# Mutating a minibinder against an Actinomycetota glutaredoxin

The binder covered a surface of an Actinomycetota glutaredoxin made up of the Cys-His-Phe-Cys motif, a neighbouring loop rich in proline and other nonpolar residues, and a stretch of strand leading into another loop. Arginines bordered this patch. The binder, a helical protein of 89 residues, faced it with helices 1 and 3.

Target sequence: MLDPDRYDQQAIEIVFVTSPRCHFCRDASELLEDLGDPYALNVREVALESVEGVAIASRFRVPFPPVLLIDGNYFGHGRISRRKLTKALDAIVGAEVAK

Starting binder sequence: SAAEEIFQMLKQFGRMAHKIYAMRADPGVSKAEIIAEFNKLEALLKEIDAKVLKFKAANPPDNPIVIDNLNTLDSIKEEVAYLRRKIYQ

Structure prediction before any mutation:
Amino acid sequence: MLDPDRYDQQAIEIVFVTSPRCHFCRDASELLEDLGDPYALNVREVALESVEGVAIASRFRVPFPPVLLIDGNYFGHGRISRRKLTKALDAIVGAEVAK
Amino acid sequence: SAAEEIFQMLKQFGRMAHKIYAMRADPGVSKAEIIAEFNKLEALLKEIDAKVLKFKAANPPDNPIVIDNLNTLDSIKEEVAYLRRKIYQ
Repeated sequence: MLDPDRYDQQAIEIVFVTSPRCHFCRDASELLEDLGDPYALNVREVALESVEGVAIASRFRVPFPPVLLIDGNYFGHGRISRRKLTKALDAIVGAEVAK
Repeated sequence: SAAEEIFQMLKQFGRMAHKIYAMRADPGVSKAEIIAEFNKLEALLKEIDAKVLKFKAANPPDNPIVIDNLNTLDSIKEEVAYLRRKIYQ
């Protein structure tokens, strides 16, 4: 059981599927680092060539990396928009606060 | 199906873009060779653009495949613009 006084500990789970020498992957990685301050993010990096990475790309029919999942749900691939990602994260945080 | 054709073309785009990144990192690859491969990528983008617009015209605007294809098309247009800047810089 988590400490009931640790409401800021509700981390958002990020799965980040990448491949080497991928410009979009580098940009998305920098974005996720930036957003790790205002949001509590648990980012797990998965190689596209790994068994798990292949399974994710196949399941969500993703044509090229990176792939970003938020709490297990497909968010996007390729060019990851800061504005769109921030909006999605705000919606998650807003839903938690309203409870 | 048209959706499957677009998906396979998008996968081809990803492979060609990755190849261009690898070529640019290889000091043994000339700028002329990189430009030749980039021209093929631009040609592929034009074909994807046409097929996505045709698919959009044939389907309801709230079809999730239409929406995803349009978002992905925007993404690959930005990638081509980025690569053009890096190659011709």

All structures and binding changes described here were computed, and none was measured. Each design was made from the parent, meaning the best design up to that point, beginning with the starting binder.

## 1. F7A/Y82L

Binder Phe7, on helix 1, lay against target Arg61, Val62 and Pro63, while binder Tyr82, on helix 3, rested on target His23. The double mutation was predicted to be very harmful, and no reliable complex emerged. Losing aromatic packing at both ends of the interface was a plausible cause, though the two losses could not be separated.

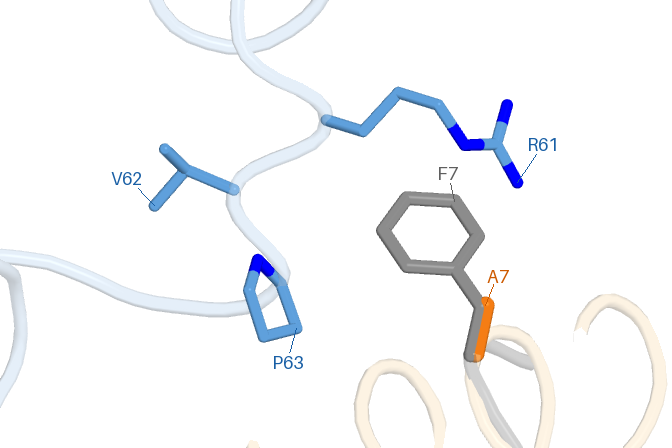
F7A laid onto the parent's pose beside target Arg61, Val62 and Pro63, with the old side chain gray, the new one orange and target residues blue. These views use one predicted model apiece and draw its polar contacts as dashes; the text follows the consensus of the predictions, so the two can differ.

## 2. A22Q

Ala22, on binder helix 1, only grazed target Arg21. Predicted affinity was essentially unchanged with glutamine, and the parent was kept. The longer side chain made the same marginal contact, suggesting that this position lay at the rim of the interface.

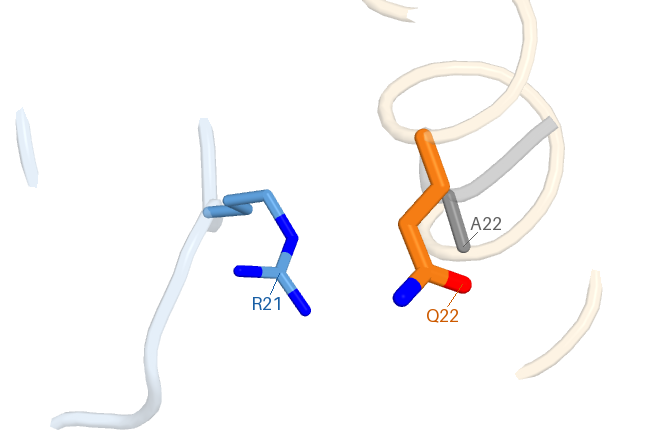
A22Q beside target Arg21.

## 3. F7A/I76E

This design removed the binder's Phe7 ring from target Arg61, Val62 and Pro63, and put a charge in place of helix 3's Ile76, which touched target Phe64. It came out far behind in the prediction, without a dependable binding pose. Either the missing ring or a carboxylate against a nonpolar surface could have been responsible.

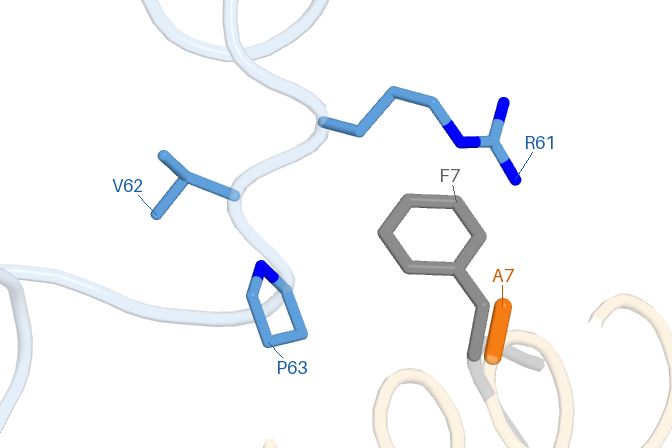
F7A superimposed on the parent's pose, with target Arg61, Val62 and Pro63.

## 4. H18Y/E79N

On binder helix 1, His18 brushed target Pro20 and Arg21. On helix 3, Glu79 hydrogen-bonded to target His23 and leaned on Phe24. The design was a much poorer predicted binder, and its placement was uncertain. Asparagine, shorter than glutamate and uncharged, may have failed to reach the target histidine, although the bulkier tyrosine could also have interfered.

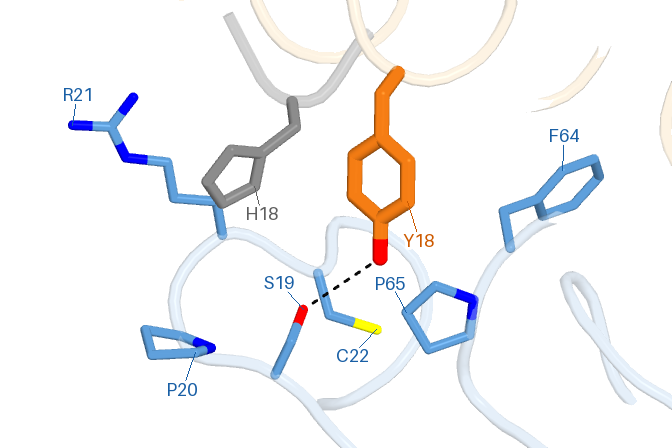
H18Y among target Ser19, Pro20, Arg21, Cys22, Phe64 and Pro65.

## 5. F7I

Binder Phe7, the ring against target Arg61, Val62 and Pro63, was changed alone to isoleucine. Predicted affinity was far lower, and no trustworthy pose remained. Hydrophobicity alone was evidently insufficient: a short, branched side chain probably could not cover this loop as the flat ring had.

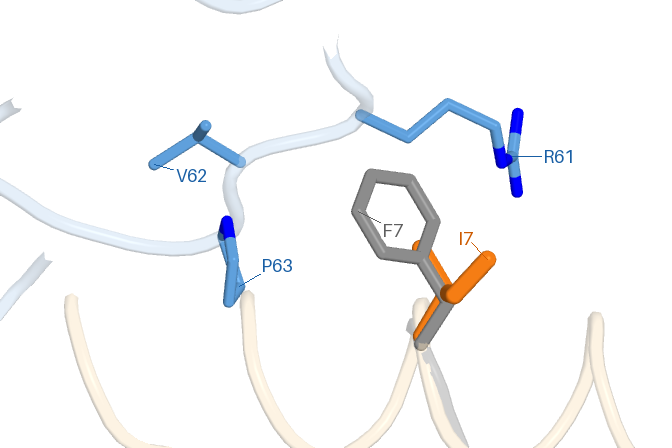
F7I laid onto the parent's pose next to target Arg61, Val62 and Pro63.

## 6. D68R

Asp68, on binder helix 3, scarcely reached target Tyr74. Mutation to arginine was predicted to be helpful, and this design became the parent. Arg68 lay against target Tyr74, hydrogen-bonded to it, and also bonded to the backbone of target Phe60 and Arg61. The likely advantage was a long side chain ending in hydrogen-bond donors, which suit backbone carbonyls as aspartate cannot.

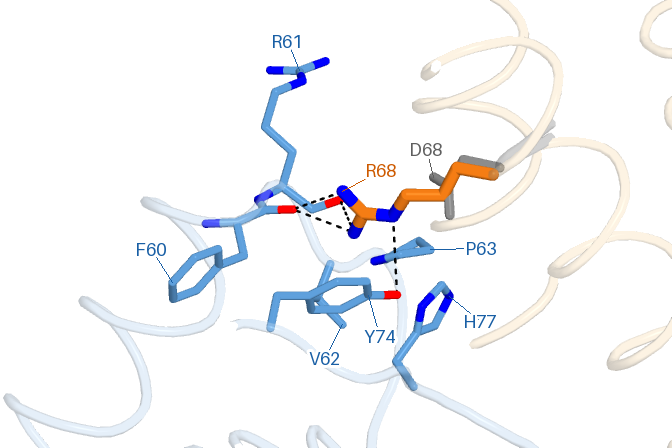
D68R with target Phe60, Arg61, Tyr74 and His77.

## 7. G14F/H18M/I76A/E79W

In binder helix 1, Gly14 made slight contact with target Phe64, as His18 did with target Pro20 and Arg21. In helix 3, Ile76 sat against target Phe64, and Glu79 engaged target His23 and Phe24. Together the mutations came out far behind the new parent in the prediction. No convincing complex formed, perhaps because helix 3 gave up both packing and a hydrogen bond, but no single mutation could be blamed.

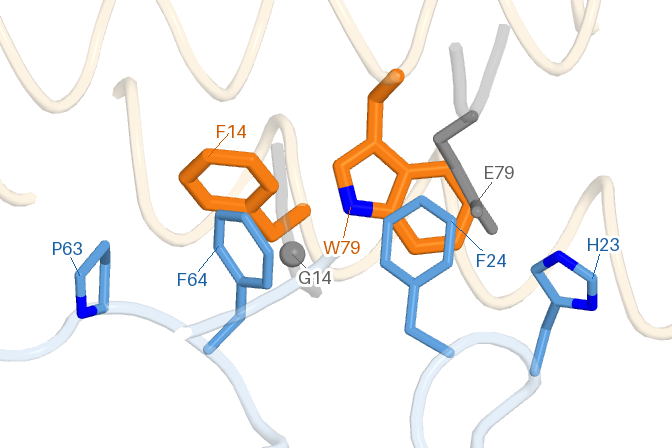
E79W and G14F with target His23, Phe24, Pro63 and Phe64.

## 8. F7D/A25V

Both mutations fell on binder helix 1, where Phe7 covered target Arg61, Val62 and Pro63, and Ala25 just reached target Arg21. The pair was predicted to be severely harmful and left the pose unresolved. Although aspartate might in principle pair with the nearby target arginine, the result fitted a need for the ring's broad nonpolar surface.

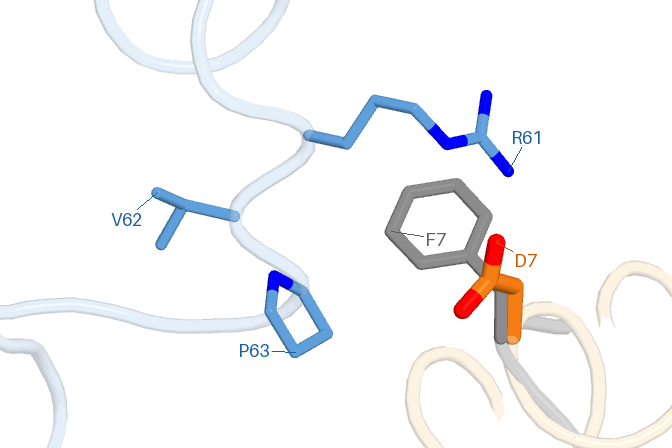
F7D placed on the parent's pose near target Arg61, Val62 and Pro63.

## 9. S75A/E79Q

Ser75, on binder helix 3, hydrogen-bonded to the backbone of target Arg79. One turn along, binder Glu79 bonded to target His23 and touched Phe24. Replacing both gave a far poorer predicted binder with no settled pose. The mutations removed a hydroxyl and a charge while hardly altering size, which suggested that polar chemistry mattered at one or both positions.

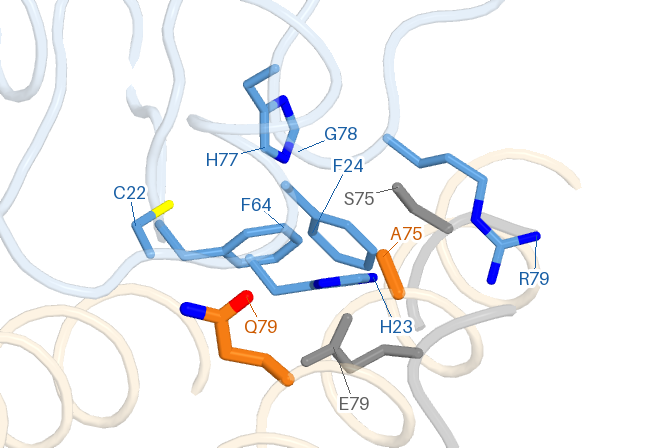
S75A and E79Q with target His23, Phe24, Phe64 and Arg79.

## 10. E4V/L10Y

Near the start of binder helix 1, Glu4 formed a salt bridge with target Arg61, and Leu10 rested on target Pro63. Predicted affinity was much lower after these mutations, and the binder could not be placed reliably. Valine cannot keep a salt bridge, and tyrosine may have pushed a hydroxyl into nonpolar surroundings; either could have contributed.

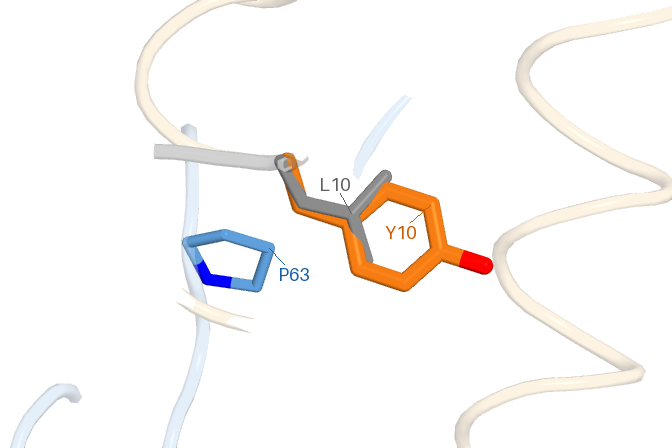
L10Y beside target Pro63.

## 11. S75H/E79N

This design replaced binder Ser75 and Glu79, the hydrogen-bond partners of the target's Arg79 backbone and His23, respectively. In the prediction it fell far behind, with no credible bound arrangement. Both new residues were polar, so geometry may have been the problem: histidine could be too large so near the target backbone, or asparagine too short.

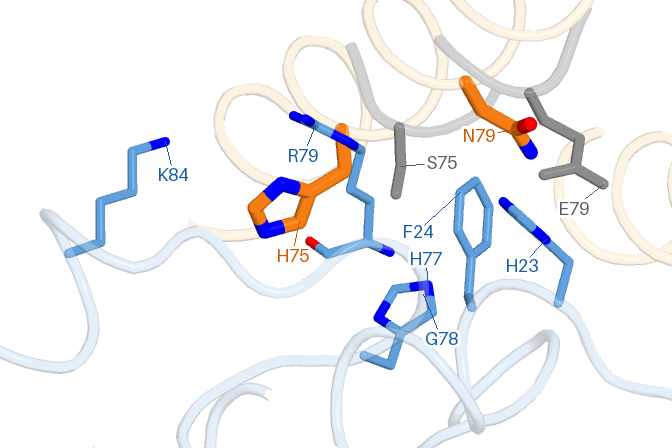
S75H and E79N with target His23, Phe24, His77, Gly78 and Arg79.

## 12. R68L

Leucine replaced binder Arg68, which had bonded to target Tyr74 and the backbone of Phe60 and Arg61. This single mutation was predicted to be very harmful, and the complex was no longer well defined. Leucine can make none of those side-chain hydrogen bonds. Their loss was probably only part of the reason, since the starting binder had held a pose without them.

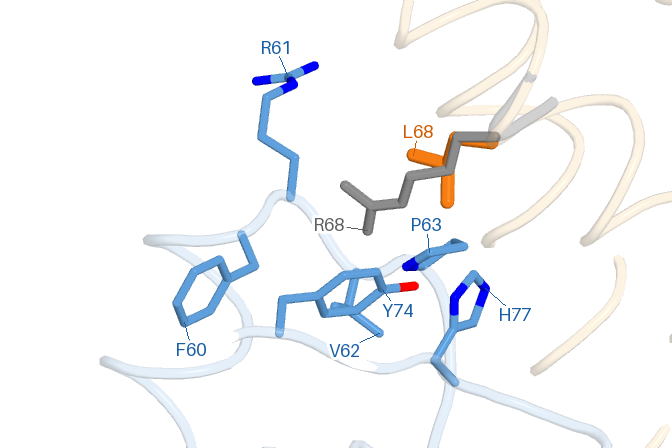
R68L with target Phe60, Arg61, Tyr74 and His77.

## 13. L10F/E78D

Binder Leu10 touched target Pro63, while Glu78, on binder helix 3, lay against target Arg79 and formed a salt bridge with it. The design came out ahead in the prediction and became the parent, with D68R retained. Phe10 reached target Phe64 as well as Pro63, and Asp78 kept the salt bridge while adding contact with target Phe24. A broader ring, a shorter acid, or both may have tightened the fit.

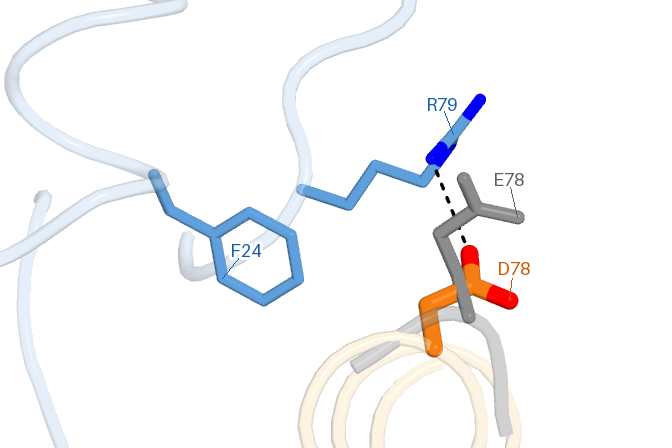
E78D with target Phe24 and Arg79.

## 14. G14W/H18M/Y21E/K54E

Binder Gly14 lay just within reach of target Phe64, and His18 skimmed target Ser19 and Pro20. Further along helix 1, Tyr21 leaned on target Arg21 and hydrogen-bonded to His23, whereas Lys54, on binder helix 2, had no lasting target contact. Predicted affinity was higher, and all four mutations were carried into the new parent.

Trp14 packed against target Cys22, Phe64 and Pro65, and the unchanged binder Ser75 gained contact with target Phe24. Met18 and Glu21 only grazed target Arg21, and Glu54 still had no steady partner on the target. Tryptophan filling the space left by glycine was the most plausible gain, apparently outweighing the lost tyrosine hydrogen bond, but it was not tested alone.

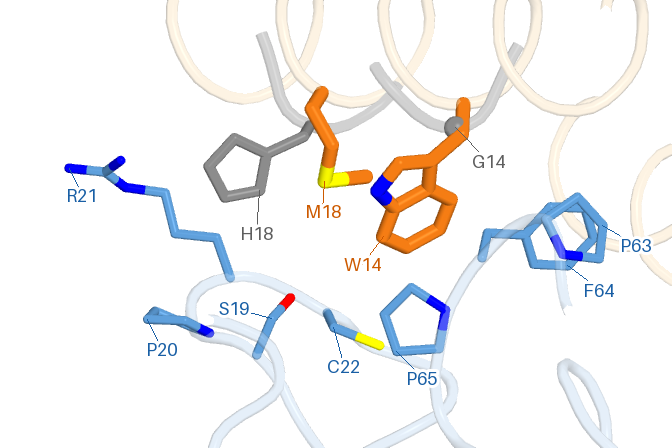
G14W and H18M with target Pro20, Arg21, Cys22, Phe64 and Pro65.

## 15. F10L/I76R

Binder Phe10, against target Pro63, went back to leucine, and binder Ile76, against target Phe64, became arginine. The result was a much poorer predicted binder whose pose could not be trusted. Earlier parents had accommodated leucine, so suspicion fell mainly on the long, charged arginine at a hydrophobic contact.

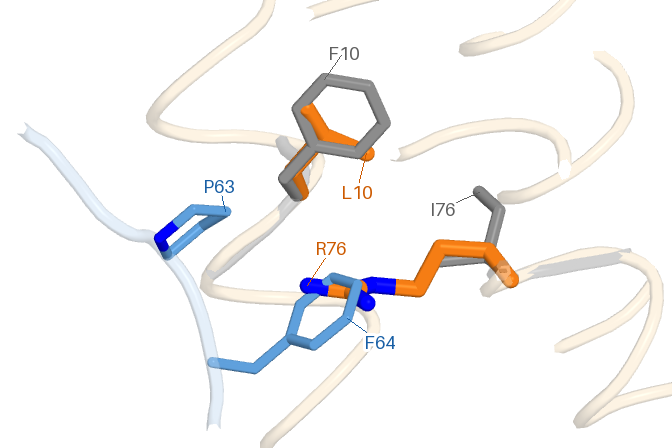
I76R and F10L overlaid on the parent's pose, with target Pro63 and Phe64.

## 16. M18Q

Binder Met18 made only glancing contact with target Arg21. Glutamine was predicted to be harmless but offered no clear gain, so methionine stayed. Gln18 lightly brushed target Pro20 and Arg21, as might be expected of a peripheral position that accepted either flexible side chain.

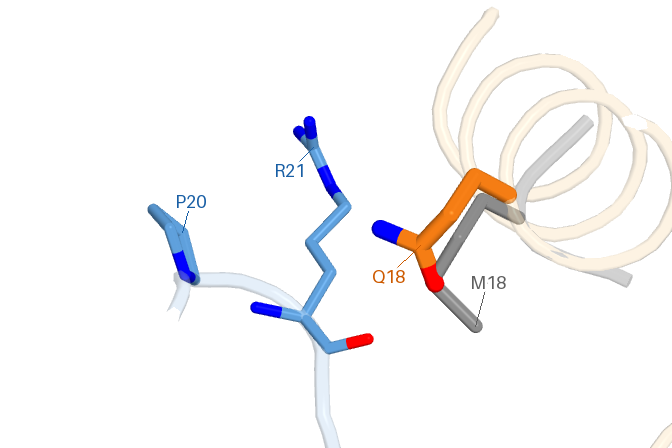
M18Q near target Pro20 and Arg21.

## 17. F7L/W14G/R68E/D78I

On binder helix 1, Phe7 covered target Arg61, Val62 and Pro63, and Trp14 met target Cys22, Phe64 and Pro65. On helix 3, Arg68 bonded to target Tyr74 and the Phe60 backbone, and Asp78 paired with target Arg79. With all four replaced, the design came out behind in the prediction.

Leu7 lost target Val62, and Gly14 hardly touched target Phe64. Glu68 hydrogen-bonded to target Tyr74 and His77 but not to the backbone, while Ile78 kept packing against target Phe24 and Arg79 without the salt bridge. Any of these losses could have contributed.

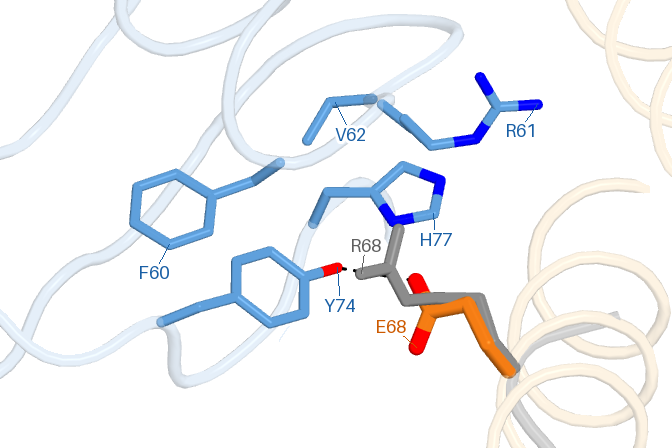
R68E with target Phe60, Arg61, Val62, Tyr74 and His77.

## 18. K11I

Lys11, on binder helix 1, lay against target Pro63. The isoleucine design came out about level in the prediction and was not carried forward. Ile11 touched the same proline, suggesting that lysine had contributed through its hydrocarbon stem more than its charge.

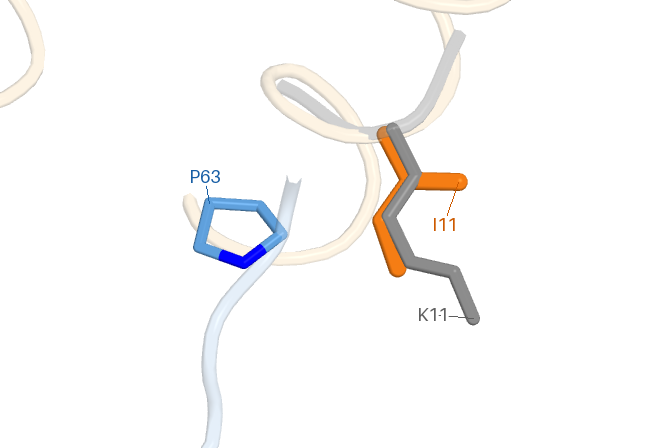
K11I beside target Pro63.

## 19. F7Y/R68N

Binder Phe7, on target Arg61, Val62 and Pro63, gained a hydroxyl, and asparagine replaced binder Arg68, the partner of target Tyr74 and the Phe60 backbone. Predicted affinity was lower, so the parent stood. Tyr7 kept target Arg61 and Pro63 but lost Val62, and Asn68 made no persistent contact. Asparagine was probably too short to span the gap, though a shifted ring may also have cost something.

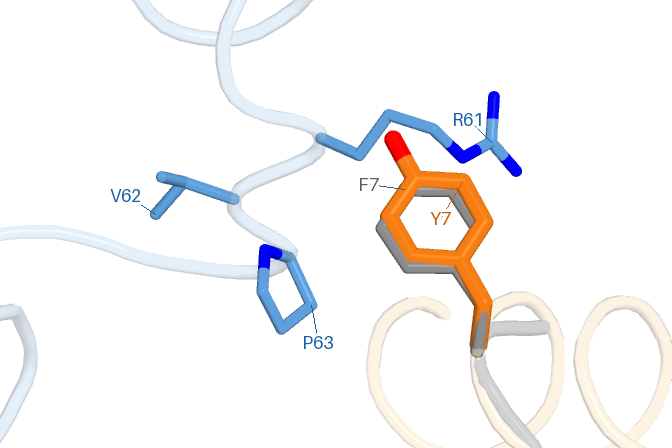
F7Y with target Arg61, Val62 and Pro63.

## The best design and what the predictions favored

Design 14 was the best overall, carrying L10F/G14W/H18M/Y21E/K54E/D68R/E78D. It was a far better predicted binder than the starting sequence, and its interface was modelled with confidence.

Final binder sequence: SAAEEIFQMFKQFWRMAMKIEAMRADPGVSKAEIIAEFNKLEALLKEIDAKVLEFKAANPPDNPIVIRNLNTLDSIKDEVAYLRRKIYQ

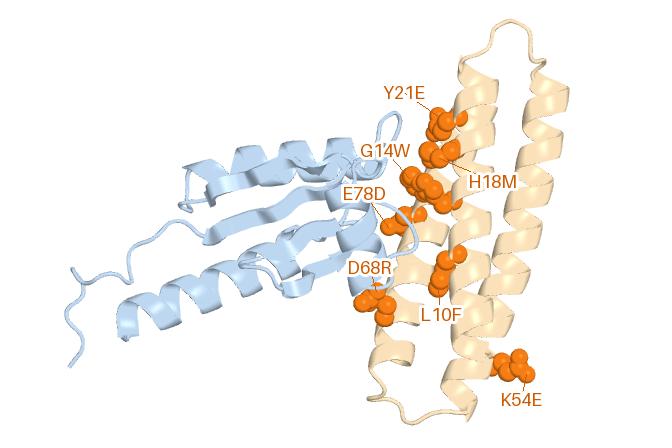
The whole final complex, with the target pale blue, the binder pale orange and side chains that differ from the start shown as orange spheres.

On binder helix 1, the predictions favored aromatic side chains over the target loop from Arg61 to Pro65. Phenylalanine at binder position 7 had the most direct support, while Phe10 and Trp14 arrived alongside other mutations. Binder Glu4 flanked these rings with a salt bridge to target Arg61.

On helix 3, they favored arginine at position 68, long enough to bond to both target Tyr74 and the loop backbone, and nonpolar Ile76 against target Phe64. The best design also kept a small hydroxyl at position 75 for the target Arg79 backbone, an acid at 78 for that arginine's side chain, and glutamate at 79 for target His23. Binder Thr72, never mutated, and Tyr82, never mutated alone, completed this face.

The changes to avoid, by these predictions, were replacing binder Phe7 or Arg68 and, on the evidence of combined mutations only, putting a charge at position 76 or replacing Glu79. Binder positions 11, 18 and 22 each tolerated a single mutation with little change in predicted affinity.